User: Which surface of this bacterial protein, a UPF0033 domain-containing protein, does the binder cover? Here are the sequences.
Target: MRLTAEPAQTICDDTGQTYVVDAHLDVRGLICPAPALESLKATMALRPGQVLEIVGDWVESKFEVPAAILRPGFSILAILEDEESDLWKIYVRRDH
Starting minibinder, 64 residues: SPPRRTITVREAQLRYIQMKIRRLERARAAGDRRVARATLGDLRLFFAIPDVRRRFPQFLYALQ

Computed backbone of the complex, before any changes:
Amino acid sequence: MRLTAEPAQTICDDTGQTYVVDAHLDVRGLICPAPALESLKATMALRPGQVLEIVGDWVESKFEVPAAILRPGFSILAILEDEESDLWKIYVRRDH
Amino acid sequence: SPPRRTITVREAQLRYIQMKIRRLERARAAGDRRVARATLGDLRLFFAIPDVRRRFPQFLYALQ
Repeated sequence: MRLTAEPAQTICDDTGQTYVVDAHLDVRGLICPAPALESLKATMALRPGQVLEIVGDWVESKFEVPAAILRPGFSILAILEDEESDLWKIYVRRDH
Repeated sequence: SPPRRTITVREAQLRYIQMKIRRLERARAAGDRRVARATLGDLRLFFAIPDVRRRFPQFLYALQ
């Protein structure tokens, strides 16, 4: 598991609400289904209410990770992509 | 690194559904029954989420 505890950082969603990011998972270099499986595993390892930043670079996983997180009823706070690279970031919250 | 573009949850859901439908279609055309069954199962699980069924009823045909 590539879960790390990082110094506090915040993100802002498109409604203006901010969240403290509690943990970081790096799934770059992994291909389907590993990024989605690792993301769900890392989200389940959080305490309820905590926020995870997930960083990856496989294009299919950019959409498969949100699907995996949404299935048990967790939240997707933001999905960021880079126009010039395959890098993406997904912010999720373990709601329960 | 600064944020570049955001994708909405709705767009991510749409792109996921379209990706899975294309994979299902390709697997069926190739006679790849294992991939077709797995992909259909993924779609059925995704559409078990009530918000997904409500948002994307136009893709319910693919679950058959």

Advisor: It covers one face of a target helix, from E60 to R71, and the neighbouring strand from I76 to D82, running on into the acidic loop at E83 and E84. The middle is greasy (F63, A67, L70, I76, I79, L80), while E64 and E81 add negative charge. The binder lays its first strand (R5, T6, I7) along the target's strand and its first helix (V9 to K20) over the target's helix. F46 and I49 reach A67, L70 and R71. The structures and the binding effects are both a model's calculations, not measurements.

User: The first candidate pairs R to Q at position 15 with L to Y at position 45. In the template, the binder's R15 lies on the target's F63 and L45 only grazes R71. What verdict would you give the pair for binding the target?

Advisor: Strongly unfavourable; predicted binding drops a long way, and the template stays. The model no longer settles on a trustworthy placement, so there are no new contacts to read. With two changes made together, neither can be blamed alone.

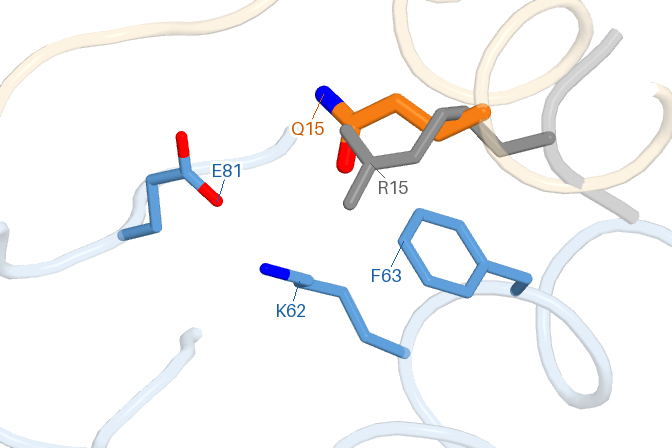
R to Q at position 15 near the target's K62, F63 and E81, with the old side chain gray, the new one orange and the target's residues blue. The close-ups each come from a single predicted structure, whose polar contacts are dashed; the discussion ignores those that don't recur across predictions.

User: Now R to L at position 15 on its own, again starting from an arginine that rests on F63. Does it strengthen or weaken the complex with the target?

Advisor: It weakens it badly, by the model's estimate, and the template is kept. No reliable docked arrangement comes out. The old contact doesn't explain this, since leucine could in principle also rest on a phenylalanine.

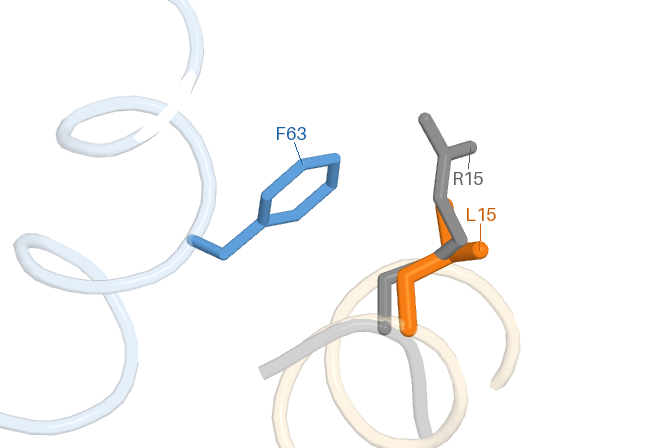
R to L at position 15, shown with the target's F63.

User: The next candidate has R to N at position 4, in the first strand, and A to G at position 12, in the first helix. R4 just reaches E81, and A12 lightly touches F63, P66 and I79. Is the pair deleterious to binding of the target?

Advisor: Yes, severely so in the prediction, and the template stands. The modelled complex loses its definition. Glycine makes helices more flexible, which may contribute, but the asparagine came with it and the two can't be separated here.

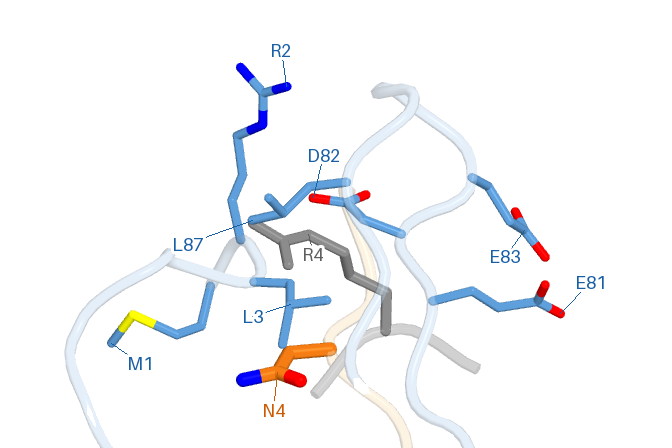
R to N at position 4, with the target's M1, R2, L3, E81, D82, E83 and L87.

User: Before I put I to L at position 7 with L to I at position 45 on the order sheet, tell me: does the pair hurt binding to the target? I7 packs against K62, I79 and E81 and pairs backbone to backbone with I79. L45 grazes R71.

Advisor: No, it's essentially neutral in the prediction, so the template doesn't change. L7 keeps the backbone pairing and its contacts with K62 and I79, swapping E81 for F63, while I45 sits more firmly against R71. Leucine and isoleucine are alike in size and greasiness, which probably explains the flat result.

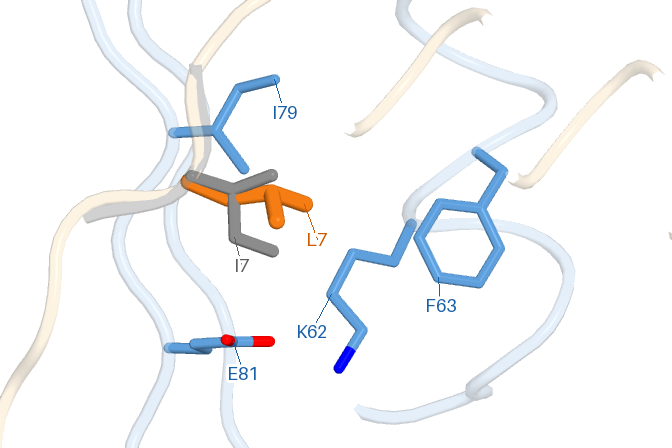
I to L at position 7, with the target's K62, F63, I79 and E81.

User: What verdict would you give P to H at position 3 together with R to E at position 55? P3 is in the loop before the first strand and R55 is in the last helix. Neither has a steady contact with the target.

Advisor: Favourable; predicted binding goes up, and this candidate becomes the template. H3 now forms a backbone-to-backbone hydrogen bond with the target's E83, and the binder's M19 gains contact with E64. E55 still touches nothing on the target. Proline is poorly suited to backbone pairing, so H3 is a plausible source of the gain, though the pair was only tried together.

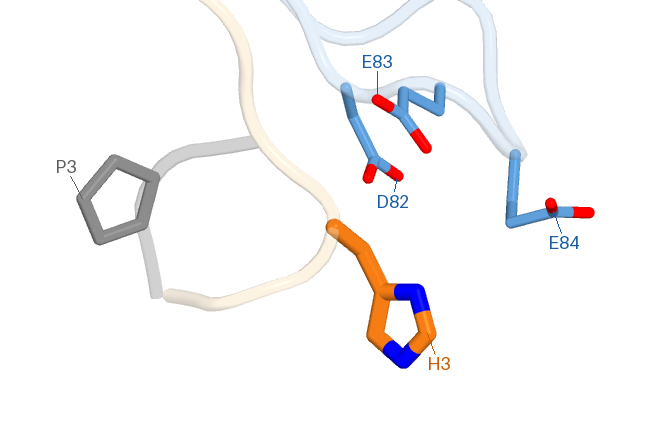
P to H at position 3, with the old binder laid onto the new pose and the target's D82, E83 and E84 drawn.

User: Take A to V at position 12, where the alanine lightly touches F63, P66 and I79. Does it strengthen or weaken the complex with the target?

Advisor: It weakens it greatly, according to the model, so the template remains. V12 actually presses more fully on the same three residues. More contact with a worse result suggests crowding: the bulkier side chain may not fit where the helix runs close to the target.

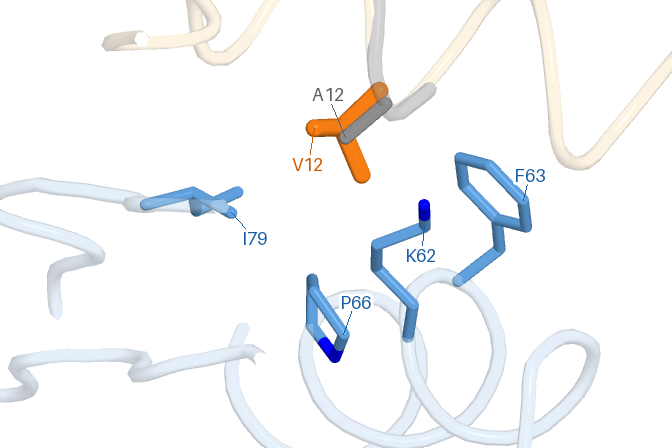
A to V at position 12, with the target's K62, F63, P66 and I79.

User: Next, R to A at position 15 with F to L at position 46. R15 lies on F63, and F46, in the second helix, lies on A67. Is this pair deleterious to binding of the target?

Advisor: No, it is predicted to be neutral, and the template is retained. A15 still rests on F63, but L46 has no steady contact, and the binder's I49 lets go of L70 and R71. The contacts don't explain why those losses cost nothing; a gain from one substitution could be hiding a loss from the other.

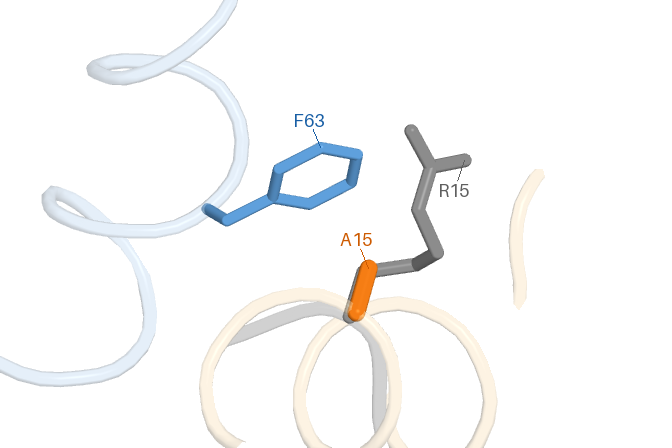
R to A at position 15, with the target's F63.

User: Before I put Q to R at position 13 with Y to N at position 16 on the order sheet, tell me: does the pair hurt binding to the target? Q13 packs on L70, and Y16 covers F63, E64 and A67.

Advisor: Yes, predicted binding suffers heavily, and the template holds. The model can't place this candidate with any confidence. Replacing a large aromatic ring with small, polar asparagine is a likely problem, but arginine facing greasy L70 may share the blame.

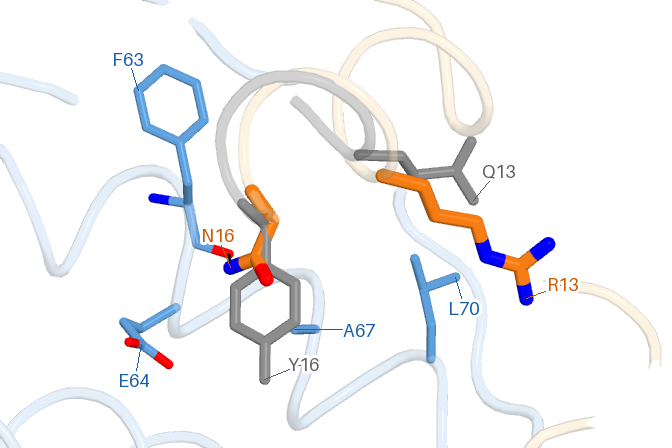
Y to N at position 16 and Q to R at position 13, with the target's F63, E64, A67 and L70.

User: What verdict would you give V to F at position 9 with Y to K at position 16? V9 sits against I76, and Y16 has the contacts you just heard.

Advisor: Strongly unfavourable; binding is expected to fall far, and the template is unchanged. The predicted pose is again too uncertain to interpret. Lysine's charge might suit E64, but it has no ring to cover F63 and A67. The larger side chain at position 9 could matter too.

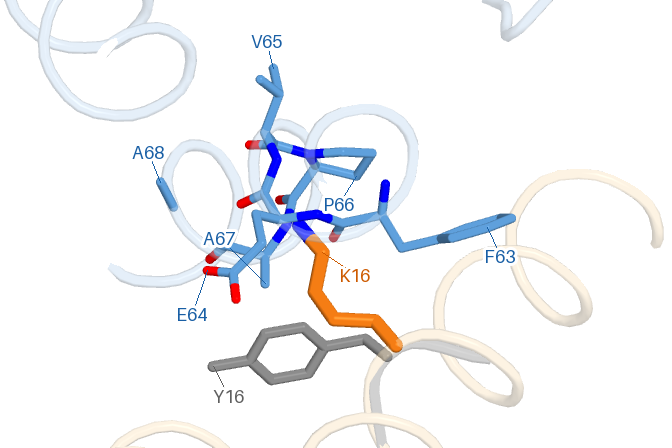
Y to K at position 16, laid onto the earlier design's pose, with the target's F63, E64, V65, P66, A67 and A68.

User: Consider R to L at position 5. That arginine pairs backbone to backbone with E81, packs on it and forms a salt bridge with it. Does the substitution strengthen or weaken the complex with the target?

Advisor: It weakens it markedly in the model, and the template stays in place. No dependable pose survives. Leucine can't offer E81 a positive charge, so the lost salt bridge is the likely reason.

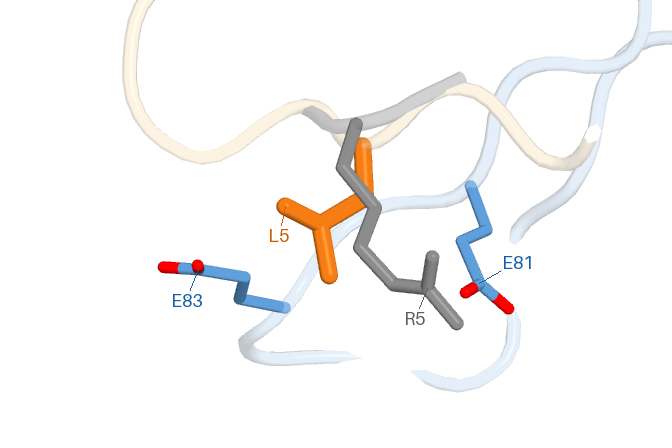
R to L at position 5, with the target's E81 and E83.

User: Now Y to L at position 16 with L to F at position 45. Y16 covers F63, E64 and A67, and in the current template L45 packs on R71. Is the pair deleterious to binding of the target?

Advisor: Yes, it is predicted to be deleterious, and the template is kept. L16 holds F63 and E64 but loses A67, while F45 stays on R71. Elsewhere Q13 and I49 both lose L70, and M19 loses E64. Leucine is greasy but smaller than tyrosine and not aromatic, so it may cover the helix less well.

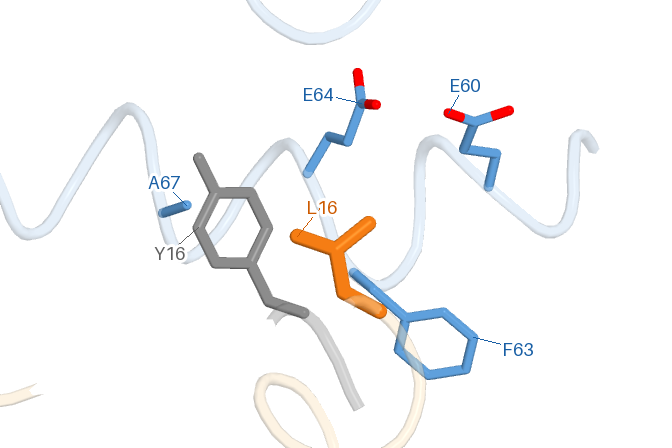
Y to L at position 16, with the target's E60, F63, E64 and A67.

User: Before I put Y to T at position 16 on the order sheet, by itself this time, tell me: does it hurt binding to the target? The tyrosine still covers F63, E64 and A67.

Advisor: Yes, predicted binding suffers greatly, and the template stands. The calculation finds no convincing arrangement. Threonine is small and has no ring, so it probably leaves much of that patch uncovered.

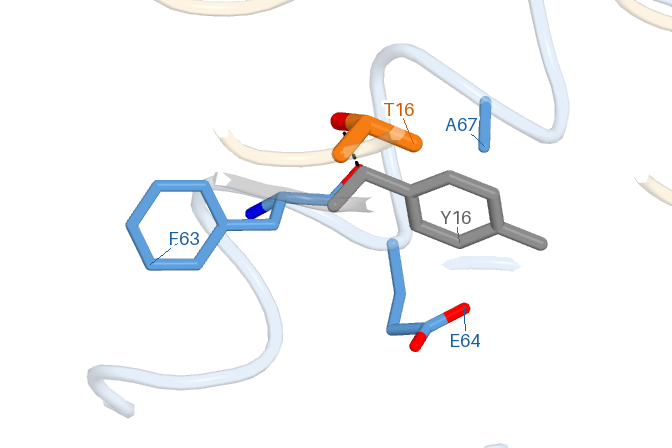
Y to T at position 16, with the target's F63, E64 and A67.

User: What verdict would you give Q to I at position 13, where the glutamine packs on L70?

Advisor: Favourable; binding is predicted to improve, and this candidate becomes the template. I13 packs on the same L70. Isoleucine is greasy where glutamine is polar, so it is probably the better match for a leucine.

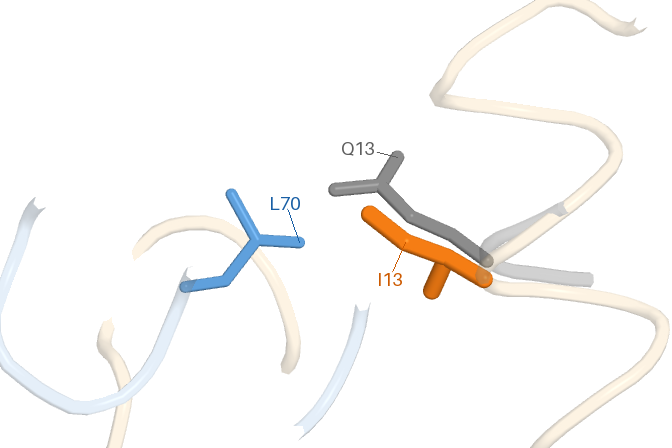
Q to I at position 13, with the target's L70.

User: Next come R to Y at position 5 and K to Q at position 20. R5 has its backbone pairing, packing and salt bridge with E81, and K20 forms a salt bridge with E64. Does the pair strengthen or weaken the complex with the target?

Advisor: It weakens it, the model predicts, so the template remains. Y5 keeps the backbone pairing and packs on E81 and E83, but Q20 has no steady contact. Both salt bridges to the acidic target residues are gone, which likely explains the loss, though not how it divides between them.

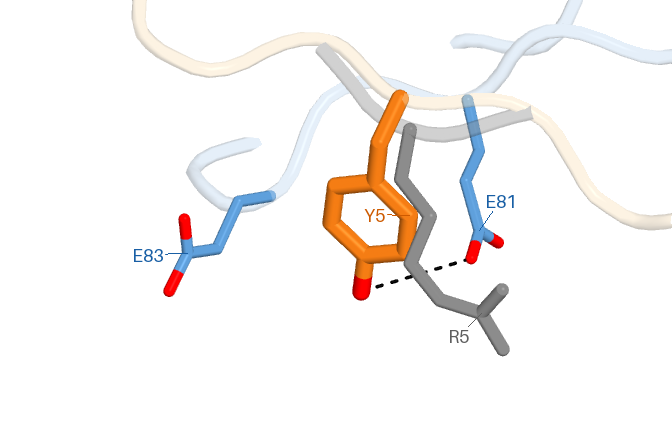
R to Y at position 5, with the target's E81 and E83.

User: Then R to E at position 4 with R to T at position 15. In the current template R4 packs on the target's L3, and R15 rests on F63. Is the pair deleterious to binding of the target?

Advisor: No; it is predicted to be advantageous, and it becomes the template. E4 packs on L80, and T15 still rests on F63. The contacts don't show where the gain comes from, and a glutamate near the acidic E81 isn't an obvious improvement. The credit stays shared.

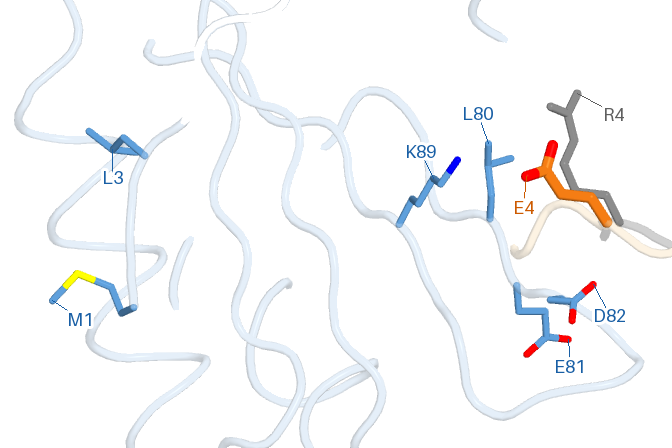
R to E at position 4, with the target's M1, L3, L80, E81, D82 and K89.

User: Before I put P to R at position 2 on the order sheet, tell me: does it hurt binding to the target? This proline, near the start of the chain, barely reaches E83.

Advisor: No, it's essentially neutral by prediction, and the template doesn't change. R2 finds no steady contact, despite the acidic residues nearby. A position that touches so little probably has little to lose or gain.

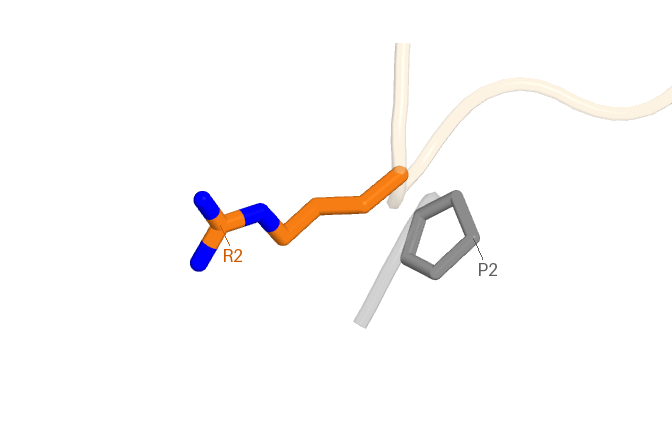
P to R at position 2, where no target residue is close enough to be drawn.

User: What verdict would you give Y to W at position 16, replacing the tyrosine over F63, E64 and A67?

Advisor: Neutral; predicted binding is flat, and the template is retained. W16 covers the same three residues and adds a hydrogen bond to E64, and the binder's F46 gains contact with L70. Both side chains are large and aromatic, which may be why they do about equally well. The extra contacts bring no predicted benefit.

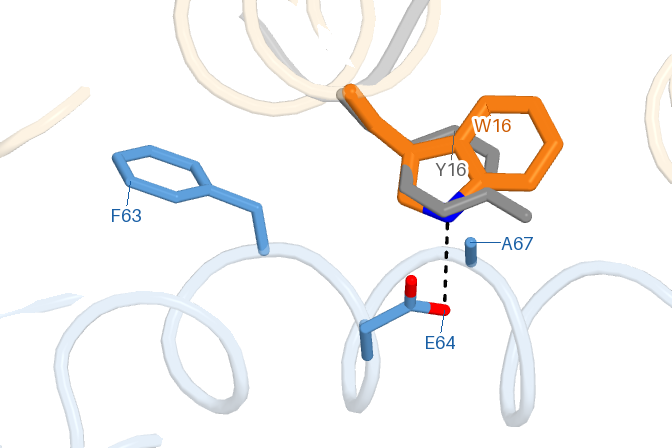
Y to W at position 16, with the target's F63, E64 and A67.

User: And F to T at position 46, where the phenylalanine packs on A67? Does it strengthen or weaken the complex with the target?

Advisor: It does neither, in the model's view, so the template stays. T46 gives up A67 but forms a hydrogen bond to R71, and I13 spreads onto P66 and A67. Those new contacts may make up for the lost ring.

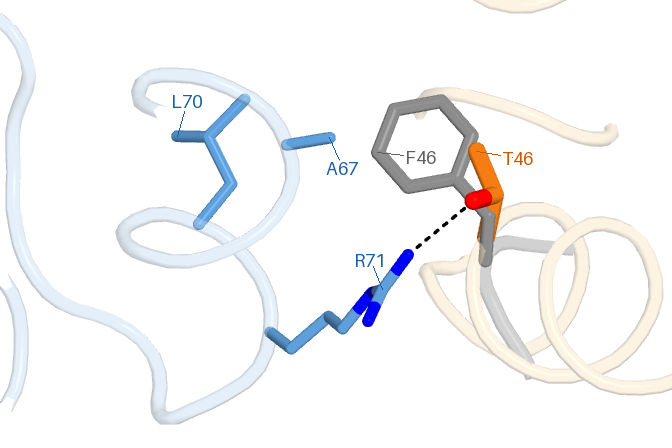
F to T at position 46, with the target's A67, L70 and R71.

User: So which design ends up best, and how does it compare with the start?

Advisor: The best is the template that carries H3, E4, I13, T15 and E55. Its binding is predicted to be far better than the starting design's, and the modelled interface is confident.
Final design: SPHERTITVREAILTYIQMKIRRLERARAAGDRRVARATLGDLRLFFAIPDVRREFPQFLYALQ

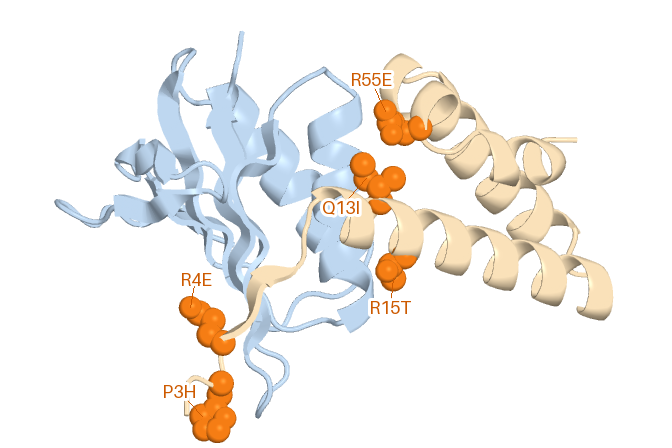
The whole final complex, with the target pale blue, the binder pale orange and the side chains that differ from the start as orange spheres.

User: What does this target want from a binder, then?

Advisor: The predictions favor a strand and a helix working together. On the strand, position 5 should be arginine, to answer E81's negative charge: leucine alone fails badly, and tyrosine does worse when K20 is lost as well. K20 faces E64 and looks worth keeping, though it was never tested alone. Position 7 wants a greasy, branched side chain, and leucine seems acceptable there. Histidine at position 3 adds backbone pairing with E83, but its benefit was only seen alongside E55.

On the helix, position 16 needs a large aromatic residue over F63, E64 and A67. Tyrosine and tryptophan are predicted to be equals, threonine fails alone, and asparagine, lysine and leucine all appear in losing pairs. Position 13 favors greasy isoleucine against L70. Position 12 is best left as alanine: valine seems too bulky, and glycine failed in company with another change. At position 15, leucine is to be avoided, while small alanine and threonine are tolerated in the pairs tried.

Position 46 is forgiving, and position 2 hardly matters. The broader lesson is to match grease with grease and acid with base, and not to assume that more contact means better binding.